The starting design was a 93-residue helical minibinder that lay with helices 1 and 4 against several strands and the adjoining loops of Tc_p025, a protein from Herpesvirales (possibly one domain of it). Every structure and binding outcome here was computed, and none was measured.

Target sequence: MPSSDFSVTPIRFGIVLPNRATPGSAAHDLFYEAGALPLVIAPGETVEVKTGLMVTTLPKDGFMSVHAKSGLFVKREINVKEMKFYLGEEVVVFLTNLNQERSYTLNPRDKMAQLICRPCDTEEEIFYLCKYGRETSNTKIDTILANERGTFGTTNCINPGTFGLVKHDRSTRSKNRLAEKALAGVIDSDYEDVLYLCYHRSANAPVSSNGARMFIYKYDQDVYLDGKKPSTVRSGGFGSTGFY

Starting binder: GLTELQEFVLDNLIADAEEAGLPEEIEEALEEMKYGGLSFEEVAEIAESLIAQVREIREAATSNENRHNFREIITQLKFLLKVTKQSIAEEAQ

Predicted starting complex, target first:
Amino acid sequence: MPSSDFSVTPIRFGIVLPNRATPGSAAHDLFYEAGALPLVIAPGETVEVKTGLMVTTLPKDGFMSVHAKSGLFVKREINVKEMKFYLGEEVVVFLTNLNQERSYTLNPRDKMAQLICRPCDTEEEIFYLCKYGRETSNTKIDTILANERGTFGTTNCINPGTFGLVKHDRSTRSKNRLAEKALAGVIDSDYEDVLYLCYHRSANAPVSSNGARMFIYKYDQDVYLDGKKPSTVRSGGFGSTGFY
Amino acid sequence: GLTELQEFVLDNLIADAEEAGLPEEIEEALEEMKYGGLSFEEVAEIAESLIAQVREIREAATSNENRHNFREIITQLKFLLKVTKQSIAEEAQ
Repeated sequence: MPSSDFSVTPIRFGIVLPNRATPGSAAHDLFYEAGALPLVIAPGETVEVKTGLMVTTLPKDGFMSVHAKSGLFVKREINVKEMKFYLGEEVVVFLTNLNQERSYTLNPRDKMAQLICRPCDTEEEIFYLCKYGRETSNTKIDTILANERGTFGTTNCINPGTFGLVKHDRSTRSKNRLAEKALAGVIDSDYEDVLYLCYHRSANAPVSSNGARMFIYKYDQDVYLDGKKPSTVRSGGFGSTGFY
Repeated sequence: GLTELQEFVLDNLIADAEEAGLPEEIEEALEEMKYGGLSFEEVAEIAESLIAQVREIREAATSNENRHNFREIITQLKFLLKVTKQSIAEEAQ
């Protein structure tokens, strides 16, 4: 039975309603306005994009949070500032173009971020991912393979109705610069592959990173902000659900 | 000595506590757990005390961002407590 505990209301024409790509996706995709002009994000620039979606219904203690999409980060070098929104607030997205040479153009209806309906600010559990994968290169975005614990593959440690949020190691180096240049990855409960730690090459990501942390949070799996339950099943990661 | 996992957890706790702007006595207690040569029982006792203290600070906080950050610190402290208690139990076997 679809839940009405969370809702957003478009405040102008041309707003594309957020949707969940699969039944196991914790997040709804957020889209750039259908009626907007293309937005050019210069190398190194951060821009604020107002979604035109107002948070109109939340359960007690609930909120909505905005997150980066892994495919957009890895394939287009675009990061998104993690943010929380409460009743009566417009959802906004801060996009950073991490590429130092090329502009990124955000076109009408492009997926630019994702939104999670959070019934409470209480985490279920935390996992420490103490092993990191391959050394990153200074010249390109790389995927760092991190499978630190044989006892918790991704599919075994994230129960339905929860998601994992991967936060990079903050015990070394400039924490603020790393936060902008590392993906805080949303891991769905139906994700069946190896967990990746993703850094942009401009982070000078430490060869000796100690690992990462994965916080486990609840989301409301019965909420569909566009009123449509998806039938598509997961077929991989990093934009496998039709993004790039 | 602490296990490598406990040290990793404490390193992140110290960094997160500083970033969140928790009182310096919280950070000092975290550093005491890391460097003080404490027994697992002593580490567990301090972790329990810090959980209570950070909960109190969180209840008084007015910023949603601060309340979130303090919650994440509590979660990491609970993890530290859990693995420390496991080490205590393993030593007793």

On binder helix 1, L5, F8 and V9 gathered around target Y128, while N12 and D16 made polar contacts around target R170 and R213. On helix 4, Q76 and F79 covered target I126, E72 paired with target K167, and H68 rested against target K84 and Y217. This design was the first reference, meaning the best design so far, on which each variant was built.

## Variant 1: F8->R/V43->I/R71->Q

Edited by F8->R/V43->I/R71->Q, the binder was predicted to bind more strongly. F8 had lain against target Y128, C130 and D169, among others. R8 kept the Y128 contact, formed salt bridges with target E135 and D169, and hydrogen-bonded to the backbone of target L129. Binder position 43, on helix 3, had no lasting target contact either way, and position 71 shifted from target E123 to T122.

Arginine suits a site with an aromatic ring beside acidic groups, so R8 was the likeliest contributor, although the replacements were not separated. All three were carried into the new reference.

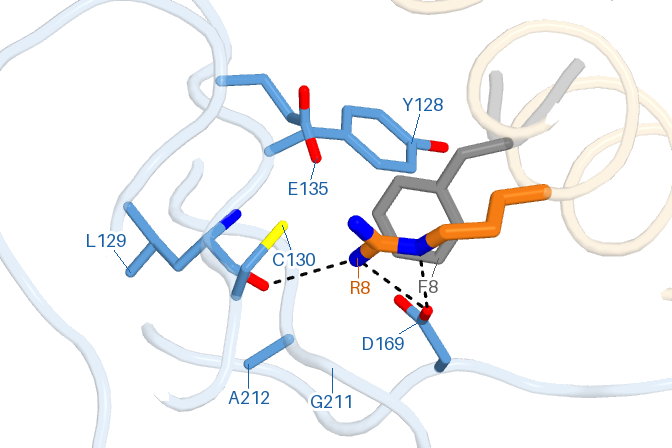
F8->R beside target Y128, L129, E135 and D169, with the old side chain in gray, the new one in orange and target residues in blue. In every panel, a dashed line is a polar contact in that particular model; the discussion ignores those that don't recur across predictions.

## Variant 2: R67->V

In the prediction, the R67->V variant seemed to bind about as strongly as the reference. R67, on helix 4, had only grazed target D121, and valine made no stable contact, so there was apparently little to lose. The reference kept R67.

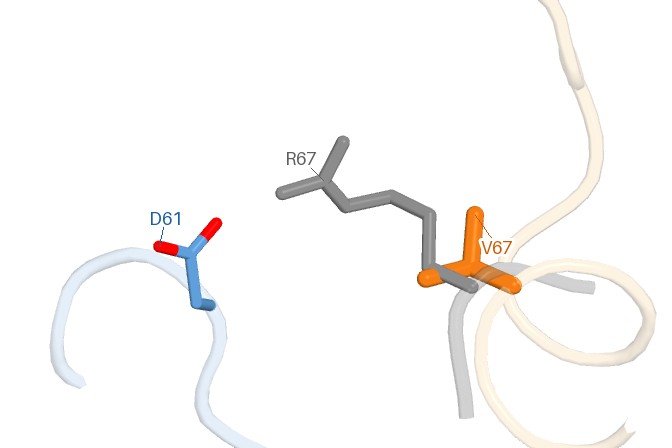
R67->V, shown with target D61.

## Variant 3: R8->M

The modelled interface after R8->M was plausibly far less stable. Methionine still touched target Y128 and D169, but the salt bridges and the hydrogen bond to target L129 disappeared. New contacts from binder D11 and N12 to target S171 and R170, respectively, did not compensate. This suggested that position 8 needed arginine's charged, hydrogen-bonding tip as well as its length, and R8 stayed.

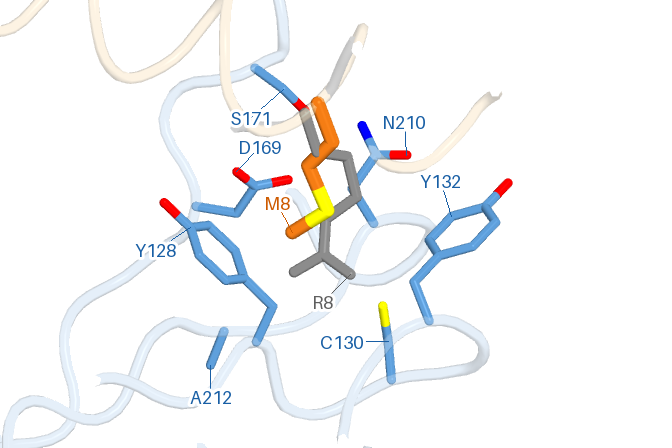
R8->M among target Y128, C130 and D169.

## Variant 4: Q76->S

Q76->S greatly weakened predicted binding. From helix 4, glutamine had stretched across target I126 and F215 and hydrogen-bonded to target R213. Serine only brushed target I126 and Y128. Although polar, it was probably too short to fill the space or reach the bonding partner, and it was dropped.

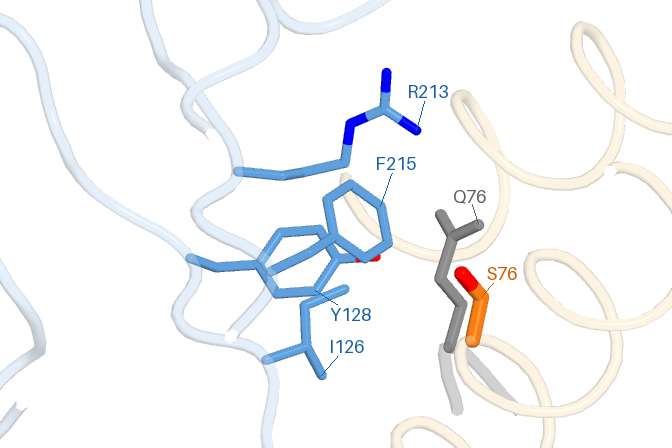
Q76->S facing target I126, Y128, R213 and F215.

## Variant 5: D16->L/E19->Y/E72->K

The affinity prediction for D16->L/E19->Y/E72->K was a steep decline from the reference. The variant could not be placed reliably, so only the old contacts offered clues. Binder D16 had formed salt bridges with target R170 and R213, E19 with target R170, and E72 with target K167. Removing these acids, and putting a lysine opposite K167, probably spoiled the charge match. No single replacement could be blamed, and none was kept.

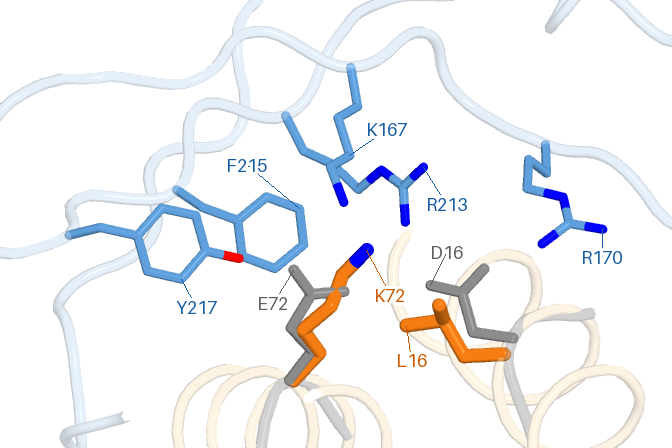
E72->K and D16->L laid onto the earlier design's pose, near target K167, R170 and R213.

## Variant 6: N12->V

When N12->V was introduced, the computed complex was much weaker. N12, on helix 1, had hydrogen-bonded to target Y128 and the backbone of target R170. Valine sat against target D169 and R213, but its side chain cannot form such bonds, and the salt bridge from binder E19 to target R170 also vanished. This charged spot seemed to need a polar partner, and N12 remained.

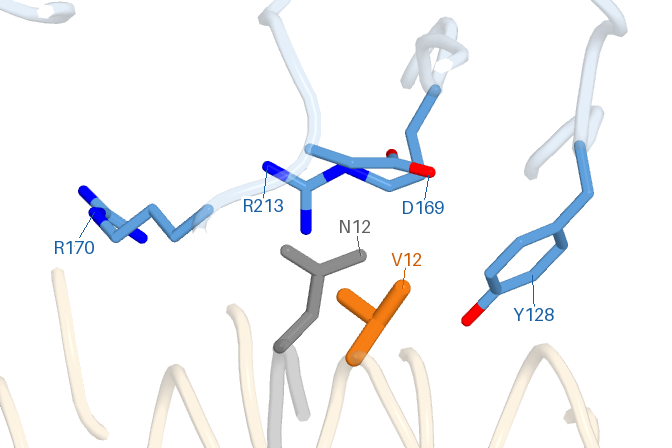
N12->V with target Y128, D169, R170 and R213.

## Variant 7: A15->M

With A15->M, the binder was expected to bind about as strongly as before. Alanine on helix 1 had touched target R170, and methionine extended along that loop to S171, T172 and K175. Binder D11 and K34 also gained contacts with target T172, and binder R58 paired with target D121. The contacts did not explain why these additions brought no benefit. The reference was unchanged.

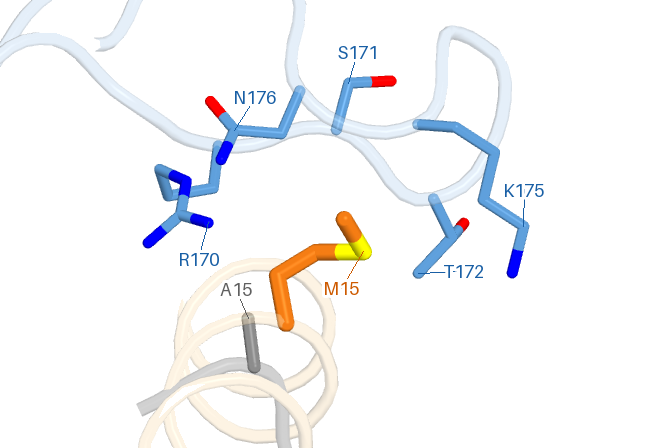
A15->M alongside target R170, S171, T172 and K175.

## Variant 8: R8->V/E19->Q/E65->A

As modelled, the R8->V/E19->Q/E65->A variant seemed to bind far less strongly than the reference. No dependable pose emerged. Valine lacked the reach and charge that R8 had offered target E135 and D169, and glutamine removed the charge paired with target R170. Binder E65 had only skimmed target Y86. Given variant 3, losing R8 was a likely cause, though the others may have contributed. The set was discarded.

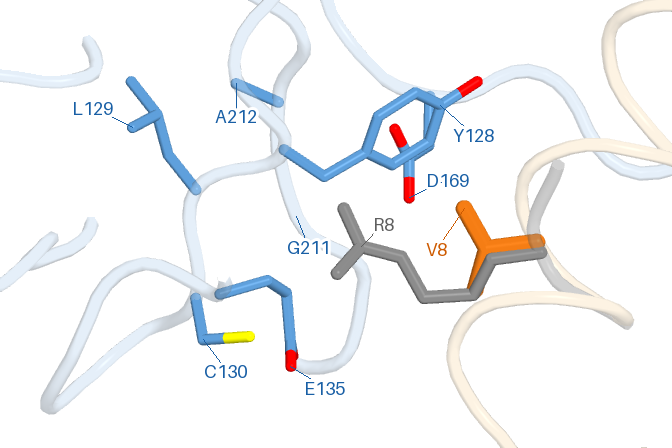
R8->V laid onto the earlier design's pose, beside target Y128, L129, E135 and D169.

## Variant 9: R8->F/D11->E/Q71->R

After R8->F/D11->E/Q71->R, the predicted interface was plausibly much less stable. Binder positions 8 and 71 had returned to their starting residues. Phenylalanine lay against target Y128, C130, D169 and G211 without arginine's polar bonds, while position 71 touched target T122 either way. Binder E11 settled against target S171, and binder E4 gained contact with target Y132. The loss of R8 again looked the most plausible explanation, though it was not isolated, and the reference stood.

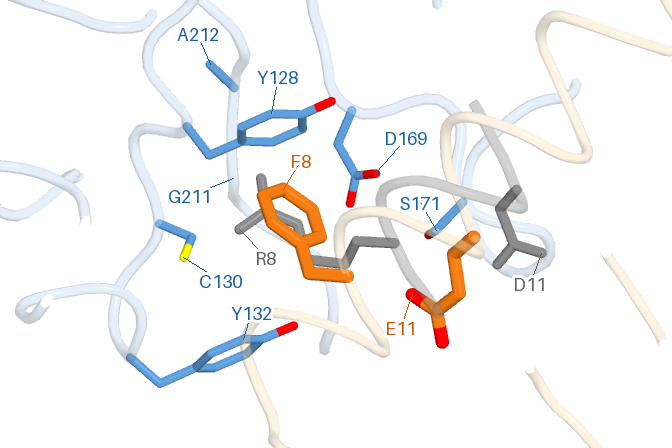
R8->F and D11->E with target Y128, C130, D169 and S171.

## Variant 10: R8->K/V9->D/I14->V

R8->K/V9->D/I14->V sharply weakened computed binding. These helix 1 replacements left no trustworthy pose. Lysine preserved the charge at position 8 but may not have reproduced arginine's spread of hydrogen bonds. Aspartate put a charge where V9 had made nonpolar contact with target Y128, while binder I14 had been only marginally in touch with target T172. The result could not show whether lysine alone would be tolerated, and nothing was carried forward.

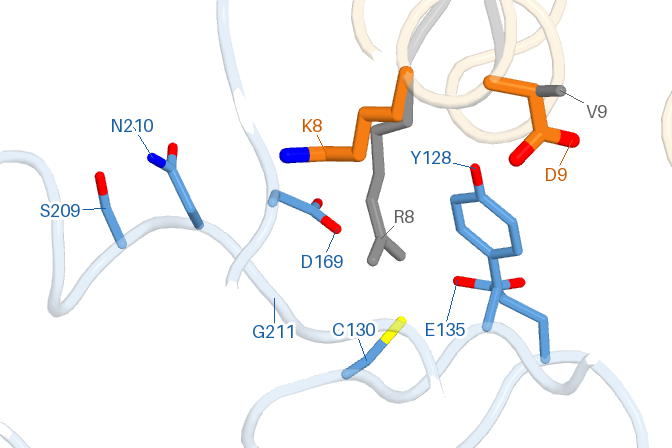
R8->K and V9->D laid onto the earlier design's pose, near target Y128, E135 and D169.

## Variant 11: A15->D

Predicted affinity with A15->D showed no real departure from the reference. Like alanine, aspartate rested against target R170, forming no salt bridge despite its charge. Elsewhere, binder Q76 lost contact with target I126. Together with the methionine result, this suggested that position 15 was permissive. A15 was retained.

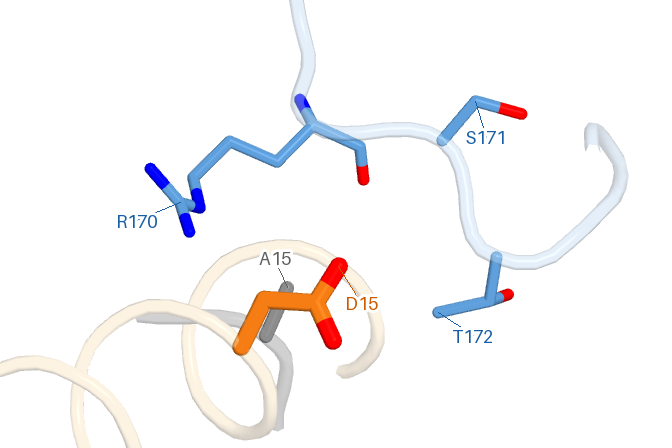
A15->D next to target R170, S171 and T172.

## Variant 12: H68->F

When H68->F was introduced, the modelled complex was tighter. Histidine on helix 4 had contacted target K84, D121 and Y217, with a backbone hydrogen bond to D121. Phenylalanine gave up D121, kept K84 and Y217, and reached target F63. A nonpolar ring probably fitted better among those aromatics and the hydrocarbon stem of the lysine. This variant became the reference.

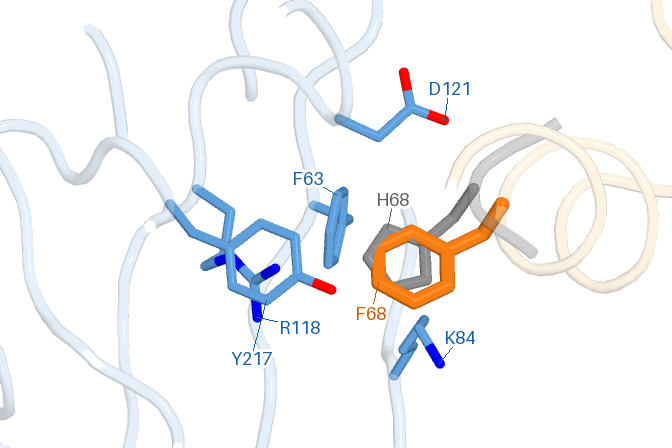
H68->F among target F63, K84, D121 and Y217.

## Variant 13: L5->M/Q76->M/F79->Y

Edited by L5->M/Q76->M/F79->Y, the binder was predicted to bind far less strongly. M5 still met target Y128, and Y79 still met target I126 and Y128. M76 held on to target F215 but lost glutamine's contact with target I126 and its hydrogen bonds to target Y128 and R213. Binder T75 picked up target E123. The lost contacts and variant 4 pointed toward position 76 without clearing the other replacements. None was adopted.

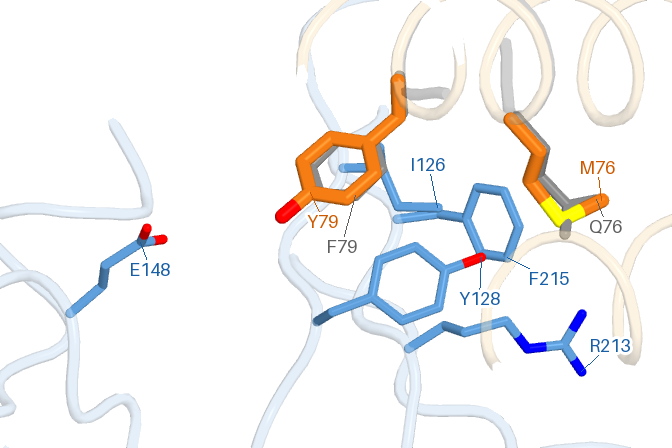
Q76->M and F79->Y against target I126, Y128, R213 and F215.

## Variant 14: L5->Q

L5->Q weakened predicted binding. Leucine, near the start of helix 1, had leaned on target Y128, whereas glutamine found no lasting contact. The polar side chain presumably preferred solvent and left the ring less covered. L5 stayed.

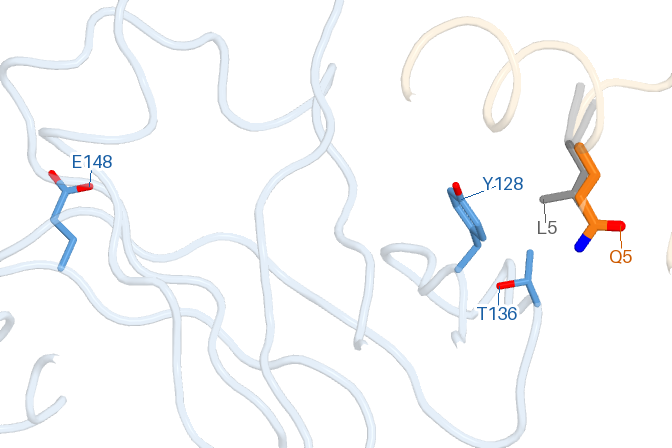
L5->Q with target Y128, T136 and E148.

## Variant 15: N12->L

The affinity prediction for N12->L was a large decline from the reference. In that reference, N12 hydrogen-bonded to target D169, R213 and the backbone of R170. The variant could not be positioned with confidence, but leucine is close to asparagine in size, so losing the amide was the likely problem, as with valine. The replacement was not kept.

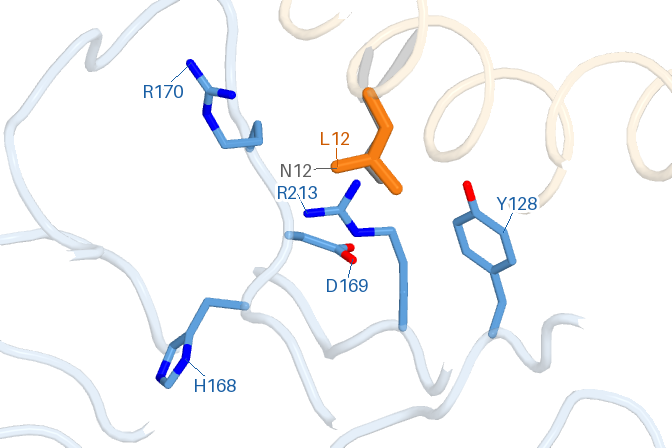
N12->L laid onto the earlier design's pose, among target D169, R170 and R213.

## The resulting design and what the target favored

The best design overall was variant 12, carrying F8->R/V43->I/H68->F/R71->Q. It had a confidently modelled interface and was predicted to bind far more strongly than the start.

Final binder: GLTELQERVLDNLIADAEEAGLPEEIEEALEEMKYGGLSFEEIAEIAESLIAQVREIREAATSNENRFNFQEIITQLKFLLKVTKQSIAEEAQ

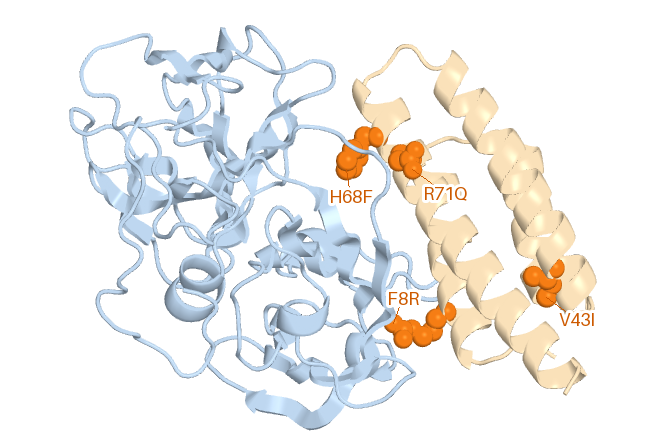
The whole final complex, with the target in pale blue, the binder in pale orange and side chains that differ from the start as orange spheres.

On binder helix 1, the predictions favored arginine at 8, lying on target Y128 while bonding to target D169 and nearby backbone. They also favored a hydrogen-bonding asparagine at 12 and a nonpolar leucine at 5. On helix 4, they preferred phenylalanine at 68, beside target F63 and Y217, and glutamine at 76, which combined reach with hydrogen bonding.

Acids at binder positions 16, 19 and 72 matched target R170, R213 and K167, and nonpolar binder V9 and F79 helped cover target Y128, though these positions were changed only in combination. Binder positions 15 and 67 tolerated what was tried, with no gain. The predictions argued against nonpolar replacements at 8 or 12, a short side chain at 76, a polar one at 5, and stripping the acids that faced the target's basic patch.